# Fitting a nanobody to a *Streptococcus ruminantium* glycosyltransferase

A cysteine on a beta strand marks this site on a glycosyltransferase from *Streptococcus ruminantium*. Around it lie neighbouring strands, helices and loops that carry charges of both signs. The binder is a 115-residue nanobody, whose three variable loops are CDR1, CDR2 and CDR3.

Target sequence, possibly one domain of the enzyme: MITVLMATYNGSSFIVKQLESIRKQTVRANRVIILDDCSTDNTFEIVNKFIEQYSLTNWTNCRNTFNKGHYQTFIELTTMAEEGYVFFFRSG

Starting nanobody: QVQLVESGGGLVQAGGSLRLSCAASGFTSSILLMAWYRQAPGKEREWVAAINVRGGKTKYADSVKGRFTISRDNAKNTVYLQMNSLKPEDTAVYYCYVYSYTEYWGQGTQVTVSA

Structure prediction before any mutation:
Amino acid sequence: MITVLMATYNGSSFIVKQLESIRKQTVRANRVIILDDCSTDNTFEIVNKFIEQYSLTNWTNCRNTFNKGHYQTFIELTTMAEEGYVFFFRSG
Amino acid sequence: QVQLVESGGGLVQAGGSLRLSCAASGFTSSILLMAWYRQAPGKEREWVAAINVRGGKTKYADSVKGRFTISRDNAKNTVYLQMNSLKPEDTAVYYCYVYSYTEYWGQGTQVTVSA
């Protein structure tokens, strides 16, 4: 089981490049979970559009209702991962 | 209309046990995580225990490890917290927490542990 975790916060400038990097990996993740820490730019919407555009049914985009900060977001996101290999990325 | 219904709180003597439950309903997106948080008077809300819904993996705060057990009913969206060997410092309002598309909080249930 390979899980990719990504925390996002105001990452609109670079997020597409990072998502493409994950999508194009030779060893594909079984699951991708992206958690937005209440971005004030359009980062969350860009990720939603990307998932829809490529029909990425093993990708989940979810969002905090208020900014919790990078530490709390990391703890929460890592708790969402199943047993196995986990890769963590940040955007923003 | 998401609902989180907590129960099981109360007053107990040190060394005693309580079992909290939280029934979750009305979710339209998959639940990723169920957890318990607590807030003691004058302190910030802190994480206690969590369960990954899909894999069943559990995690615990160091202060409760070995004494508390989080579990889930596979047939229902109900999460439990079995609290054993309770201490006065466990006194707090305990909140059910569910993460789906966003996070949702229960109303809280008081646990009071007397010396």

Nothing here has been measured: structures and effects on binding all come from a model. Both chains are numbered sequentially, without an antibody numbering scheme. Each round mutates the nanobody and compares the result with the incumbent, the best design so far.

## CDR3 along the strand and loop

What happens with G55N in CDR2, plus Y99W and Y101L in CDR3? Predicted affinity is far lower. G55 only grazes target E82, but Y99 lies against target L35, C62, E76 and M80 and hydrogen-bonds to R63 and N64, while Y101 rests on target F44. The variant cannot be placed reliably, so no single mutation can be blamed.

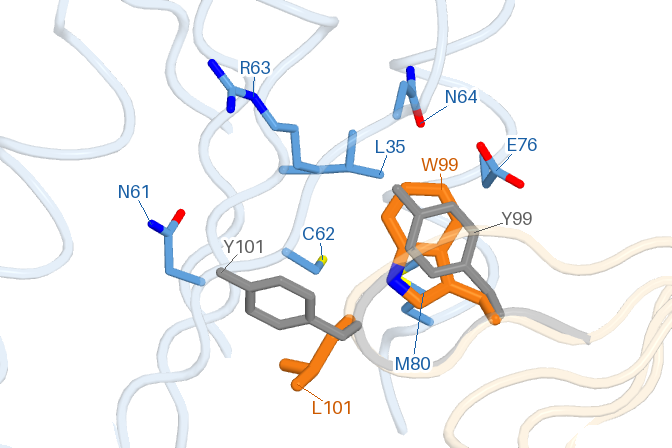
Y99W and Y101L laid onto the earlier pose near target C62, R63 and M80, with old side chains gray, new ones orange and target residues blue. Only one of the repeated predictions is pictured each time, with dashes for its possible hydrogen bonds; the text goes by what most predictions agree on, which may be fewer bonds.

How does E103Q in CDR3 fare? It scores far below the incumbent. E103 forms a salt bridge with target K68 and hydrogen-bonds to T65. Glutamine has the same reach without the charge, and the pose becomes uncertain, suggesting that the charge helps anchor CDR3.

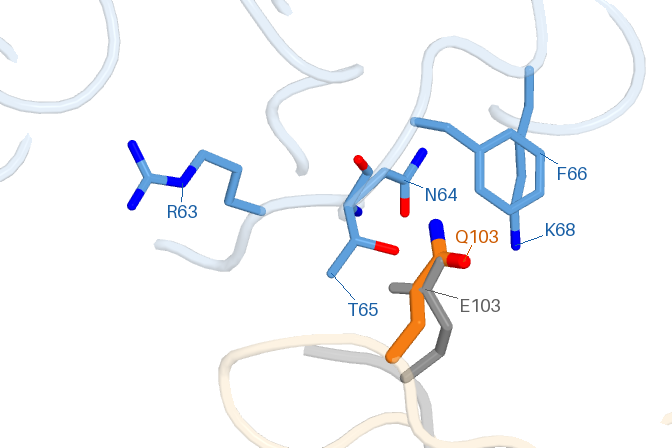
E103Q beside target N64, T65 and K68.

What about N52P in CDR2, with Y99V and T102V in CDR3? The set is expected to hurt badly, and no dependable pose emerges. Proline cannot reproduce the hydrogen bonds from N52 to the target backbone at T79, M80 and A81. Valine lacks the reach and hydroxyl of Y99, while T102V removes a hydroxyl beside target T65.

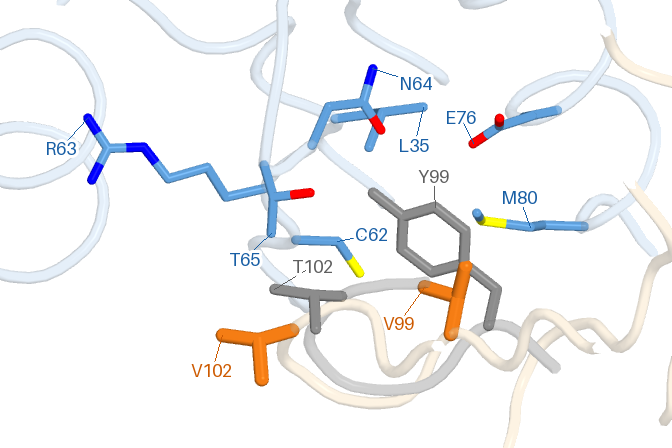
Y99V and T102V near target C62, T65 and M80.

Where do N52R, R54K and Y99N lead? To much lower predicted affinity, with the binder's position unresolved. CDR2 gains a long cation where N52 meets the target backbone and alters its salt-bridge partner for target E82, while residue 99 shrinks. Any of these could be responsible.

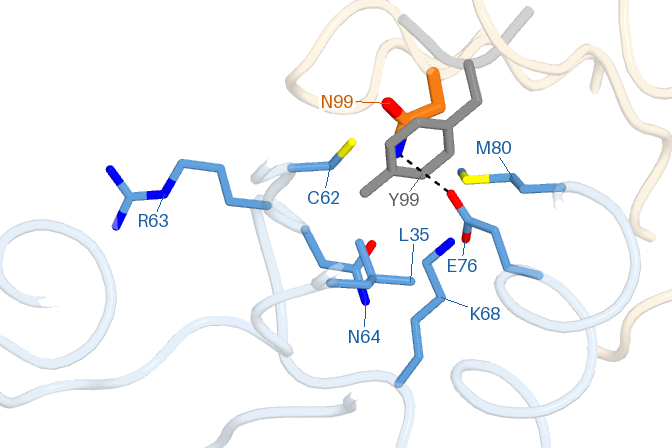
Y99N amid target C62, R63, N64 and M80.

What do Y97M and Y99V do to CDR3? The pair scores below the incumbent and docks without certainty. Y97 hydrogen-bonds to target K68 and E76 through a hydroxyl that methionine lacks, and valine again replaces the broad face of Y99. Their effects cannot be separated.

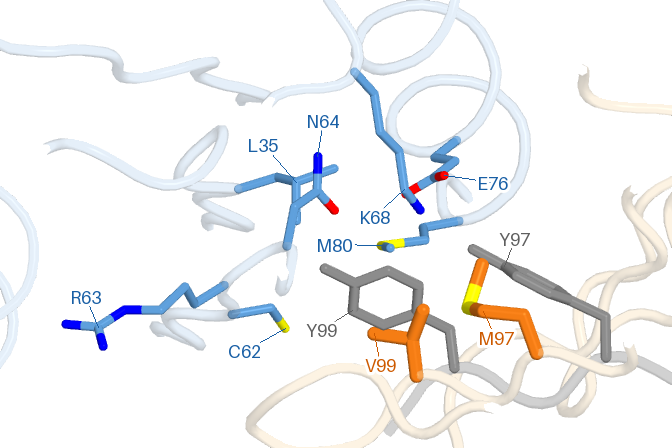
Y97M and Y99V near target K68, E76 and M80.

How do L33E in CDR1 and E103K compare? Predicted affinity falls steeply, and the model settles on no pose. L33E puts a charge where leucine lies against target T79, and E103K sets a lysine opposite target K68. Repulsion there would agree with E103Q, though L33E may contribute.

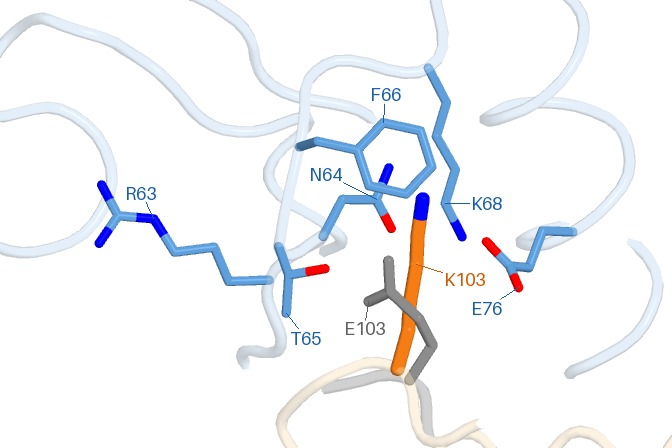
E103K laid onto the earlier pose beside target T65, K68 and E76.

What is the effect of S100R in CDR3? It is expected to hurt greatly. S100 merely brushes target C62, and the arginine variant has no trustworthy pose. The contacts offer no explanation, though a large charged residue might disturb the loop.

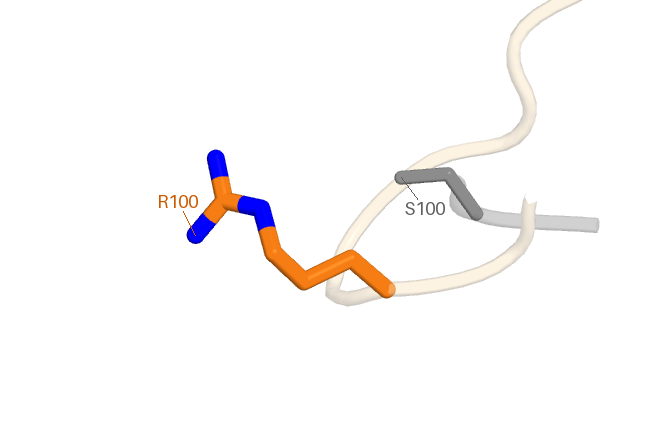
S100R, with no target residue close enough to be drawn.

## CDR1 and CDR2 around the helix end

What follows from N52S and K59R in CDR2? The pair scores above the starting design and becomes the incumbent. S52 trades the asparagine's backbone partners for a hydrogen bond to target E82, while R54 loses its salt bridge to E82 and its like-charge encounter with target R31. R59 still lies on target T79 and adds a hydrogen bond to T78.

The framework also engages, with binder Y37 bonding to target E76 and binder W47 meeting target I75. The gain may come from this wider reseating, and neither mutation can claim it alone.

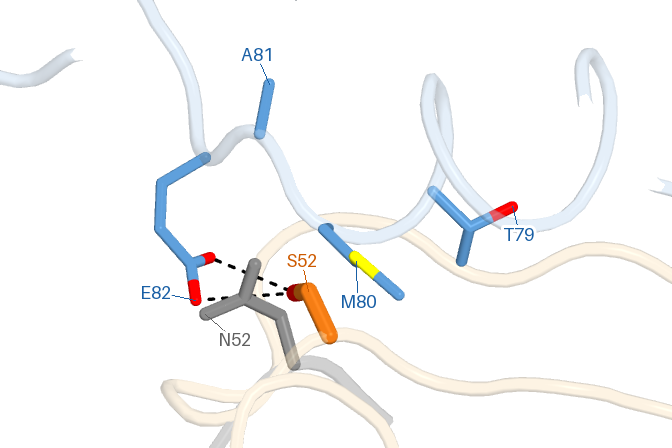
N52S beside target T79, M80, A81 and E82.

What about S29F and L32M in CDR1, with the reversal R59K? They score far below the new incumbent and leave the pose in doubt. S29 has no lasting target contact, L32 nestles against target T60, C62 and M80, and R59 supplies the bond to target T78. Added bulk, altered packing or the loss of arginine could each matter.

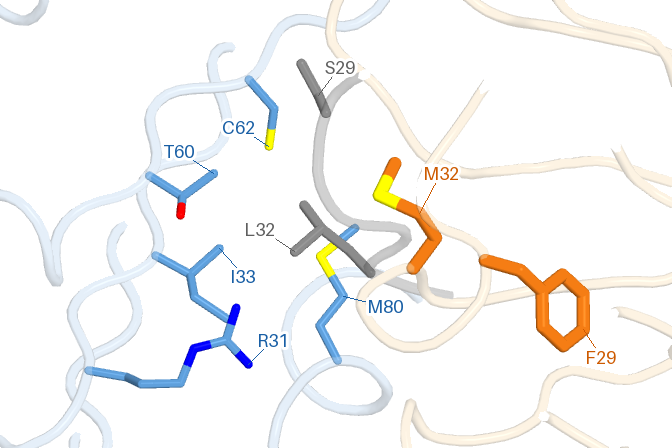
L32M and S29F laid onto the earlier pose near target T60, C62 and M80.

## The middle of the interface

How does the design respond to K57I in CDR2, with Y97L and Y99Q in CDR3? Predicted affinity is far higher, and all three mutations are carried forward. I57 gives up the lysine's hydrogen bonds to the target backbone at T78 and A81, lying instead against T79 and E82. L97 scarcely reaches target K68 and E76, while framework Y37 picks up a bond to K68. Q99 keeps the tyrosine's contact with target M80 and its bond to the R63 backbone.

Slimmer residues may let the surfaces settle together, although no mutation is isolated. Evidently neither tyrosine is indispensable.

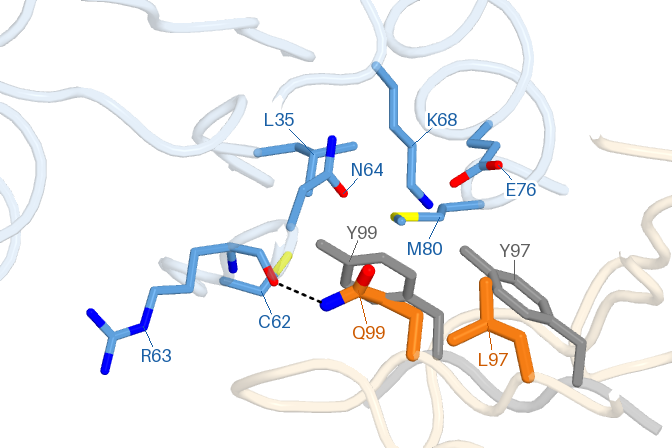
Y97L and Y99Q facing target R63, K68, E76 and M80.

What do A50V in CDR2 and Q99K change? Predicted affinity stays about level, and the incumbent remains. V50 reaches target T79 more fully than alanine, but binder L33 loses that contact. K99 gains a salt bridge to target E76 and a hydrogen bond to N64, yet drops the R63 backbone bond and approaches the positive K68. Gains and losses plausibly cancel.

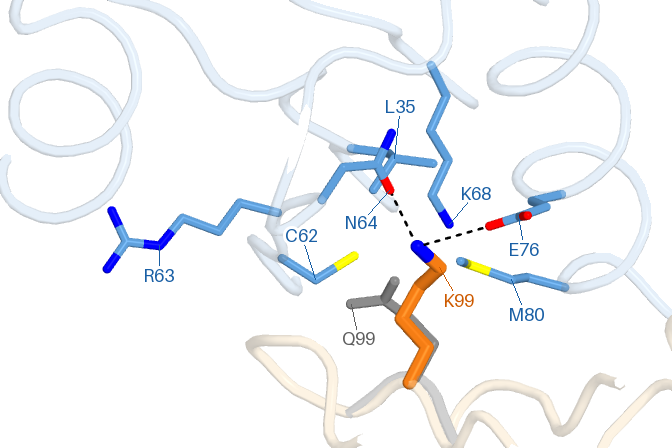
Q99K among target L35, N64, K68 and E76.

What does L32Q do in CDR1? It is expected to help, and this variant becomes the incumbent. Glutamine keeps the leucine's packing against target T60 and M80 and adds a hydrogen bond to target R31, while binder Q99 takes over the contact with C62. An amide probably suits this spot because a greasy patch borders an arginine.

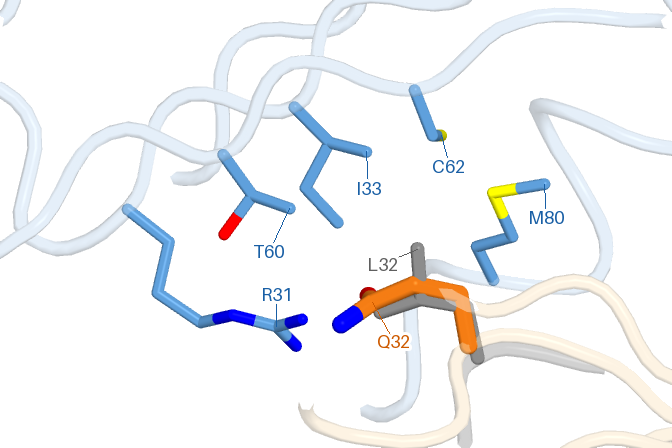
L32Q near target R31, T60 and M80.

How does E103D compare? It scores below the incumbent. Aspartate retains the salt bridge to target K68 and the bonds to T65, and even adds a backbone bond to R63. These contacts do not explain the drop; perhaps the shorter side chain must pull the loop inward to keep them.

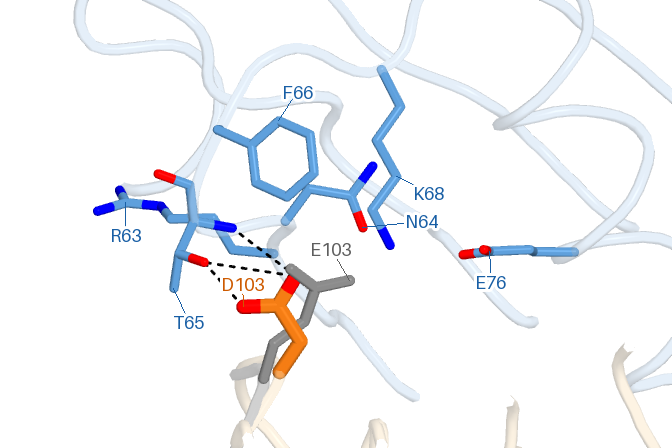
E103D beside target R63, T65 and K68.

## The rim and the helix face

What comes of R59F in CDR2 and Y101N in CDR3? Predicted affinity is lower. F59 covers target I75 and T79 as arginine does, and adds T78. N101 keeps the backbone bond to target R63 but loses the tyrosine's packing on F44 and hydrogen bond to N48, a plausible cost. Binder R54 also loses the salt bridge it now makes with target E83.

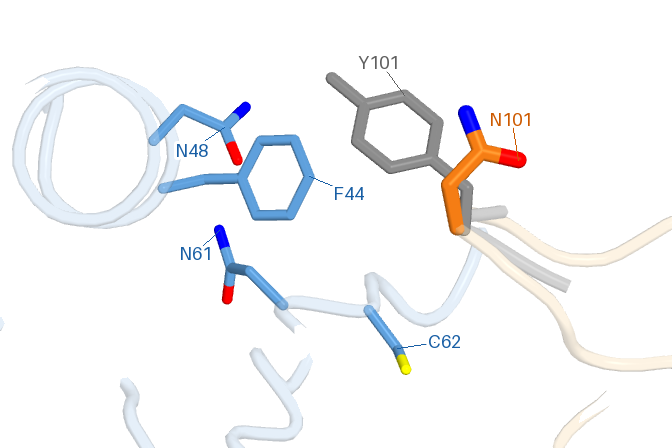
Y101N near target F44 and N48.

What about R54K and I57T in CDR2? They score about even with the incumbent, which stays. K54 keeps its contacts with target E82 but forms no salt bridge to E83. T57 still lies on target T79, exchanging E82 packing for a bond to the A81 backbone. The E83 bridge therefore seems dispensable, or at least replaceable.

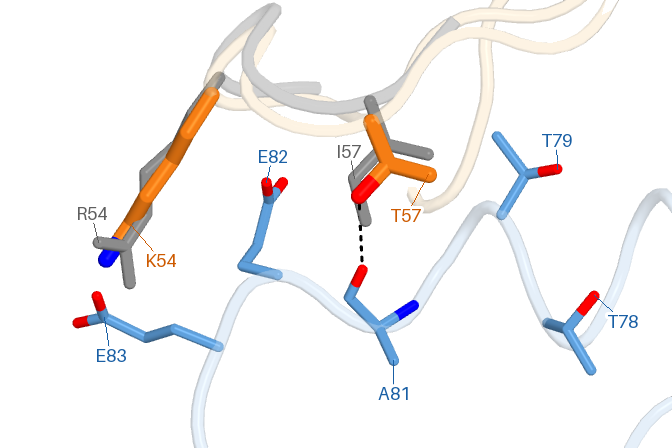
R54K and I57T beside target T79, A81, E82 and E83.

And I57T together with R54Y and R59L? This combination is expected to hurt severely. Y54 bonds to target R31 in place of the E83 bridge, T57 now hardly meets target T79, and L59 retains only I75. The hydrogen bonds from binder residues 52, 53 and 54 to target E82 all vanish. Since I57T is tolerated alongside R54K, suspicion falls on the other mutations or on the combination.

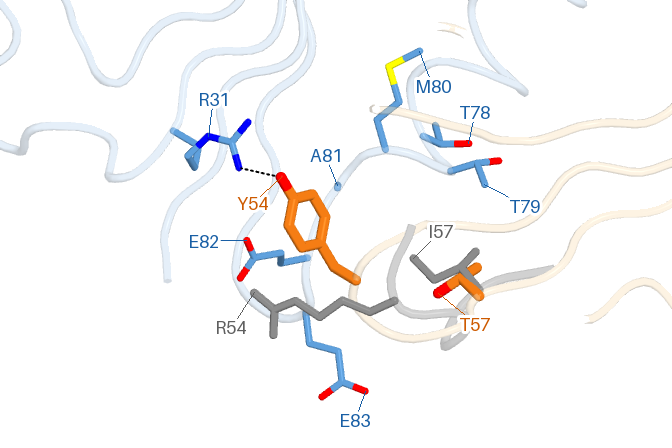
R54Y and I57T near target R31, T79 and E82.

How does L97F fare in CDR3? It scores far below the incumbent. The ring presses on target E76, which leucine only skims, but binder R59 swaps its packing on I75 and T79 for a hydrogen bond to T79, and binder W105 loses its bond to target T65. The ring may wedge the surfaces apart, and unlike the original tyrosine it has no hydroxyl to offer the charges there.

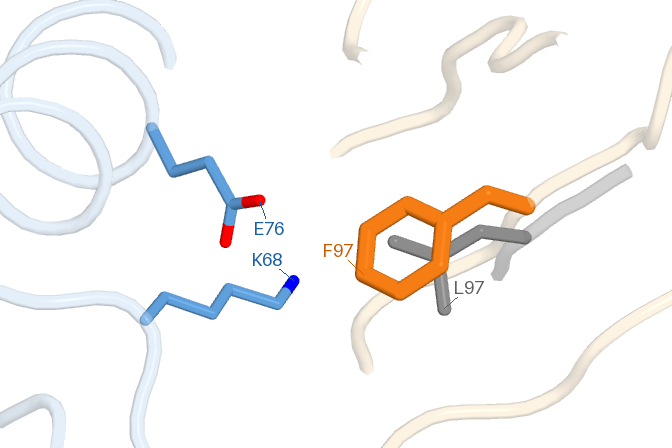
L97F beside target K68 and E76.

What results from L33N in CDR1 and Y101M in CDR3? Predicted affinity is lower. N33 hydrogen-bonds to target T79 and the E76 backbone but loses the leucine's packing on E76. M101 loses target F44 and N48, as N101 does, while binder Q32 leaves T60 and the E83 bridge breaks. The repeated pattern suggests that tyrosine matters at 101, though it is never mutated alone.

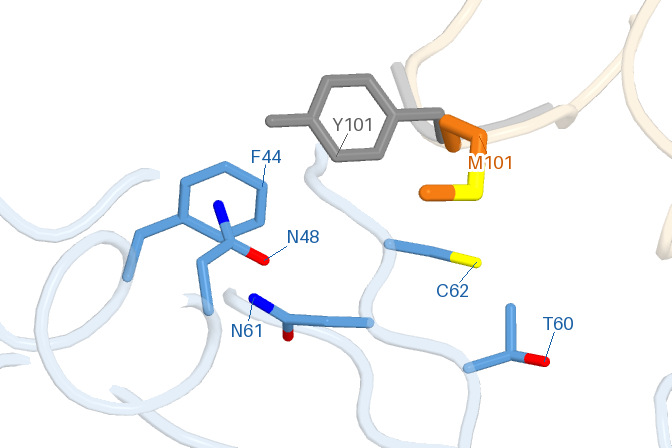
Y101M near target F44 and N48.

## What this target wants

The best design carries L32Q, N52S, K57I, K59R, Y97L and Y99Q. It scores far above the start, and its interface is modelled with confidence.

Final nanobody: QVQLVESGGGLVQAGGSLRLSCAASGFTSSIQLMAWYRQAPGKEREWVAAISVRGGITRYADSVKGRFTISRDNAKNTVYLQMNSLKPEDTAVYYCLVQSYTEYWGQGTQVTVSA

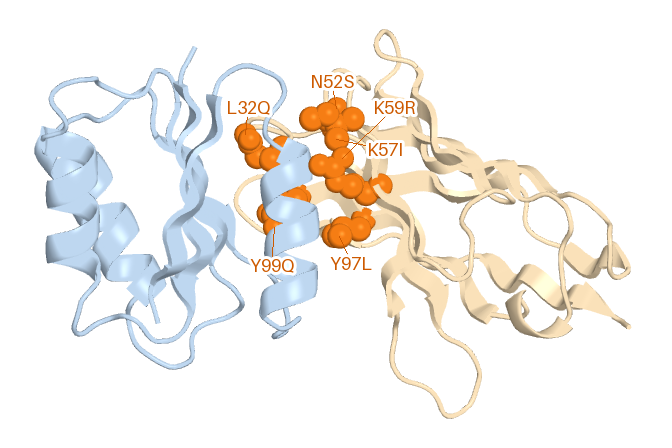
The final complex, with the target pale blue, the binder pale orange and side chains that differ from the start as orange spheres.

The clearest evidence comes from single mutations. The predictions favor glutamate at binder position 103, paired with target K68 and T65, and glutamine at 32, reaching target R31 while covering T60 and M80. They prefer leucine to phenylalanine at 97, and serine to arginine at 100.

Grouped mutations give softer guidance. The predictions favor a long, slim polar residue at binder position 99, against target M80, and tyrosine at 101, spanning target F44 and N48. Along the target helix that holds I75, E76 and T79, they favor packing from binder L33, I57 and R59, supported by framework Y37 and W47. A small serine at 52 and the neighbouring CDR2 backbone hold target E82.

The changes to avoid, by these predictions, are neutralizing, reversing or shortening E103, adding bulk at 97 or 100, and any combination that pulls CDR2 off target E82.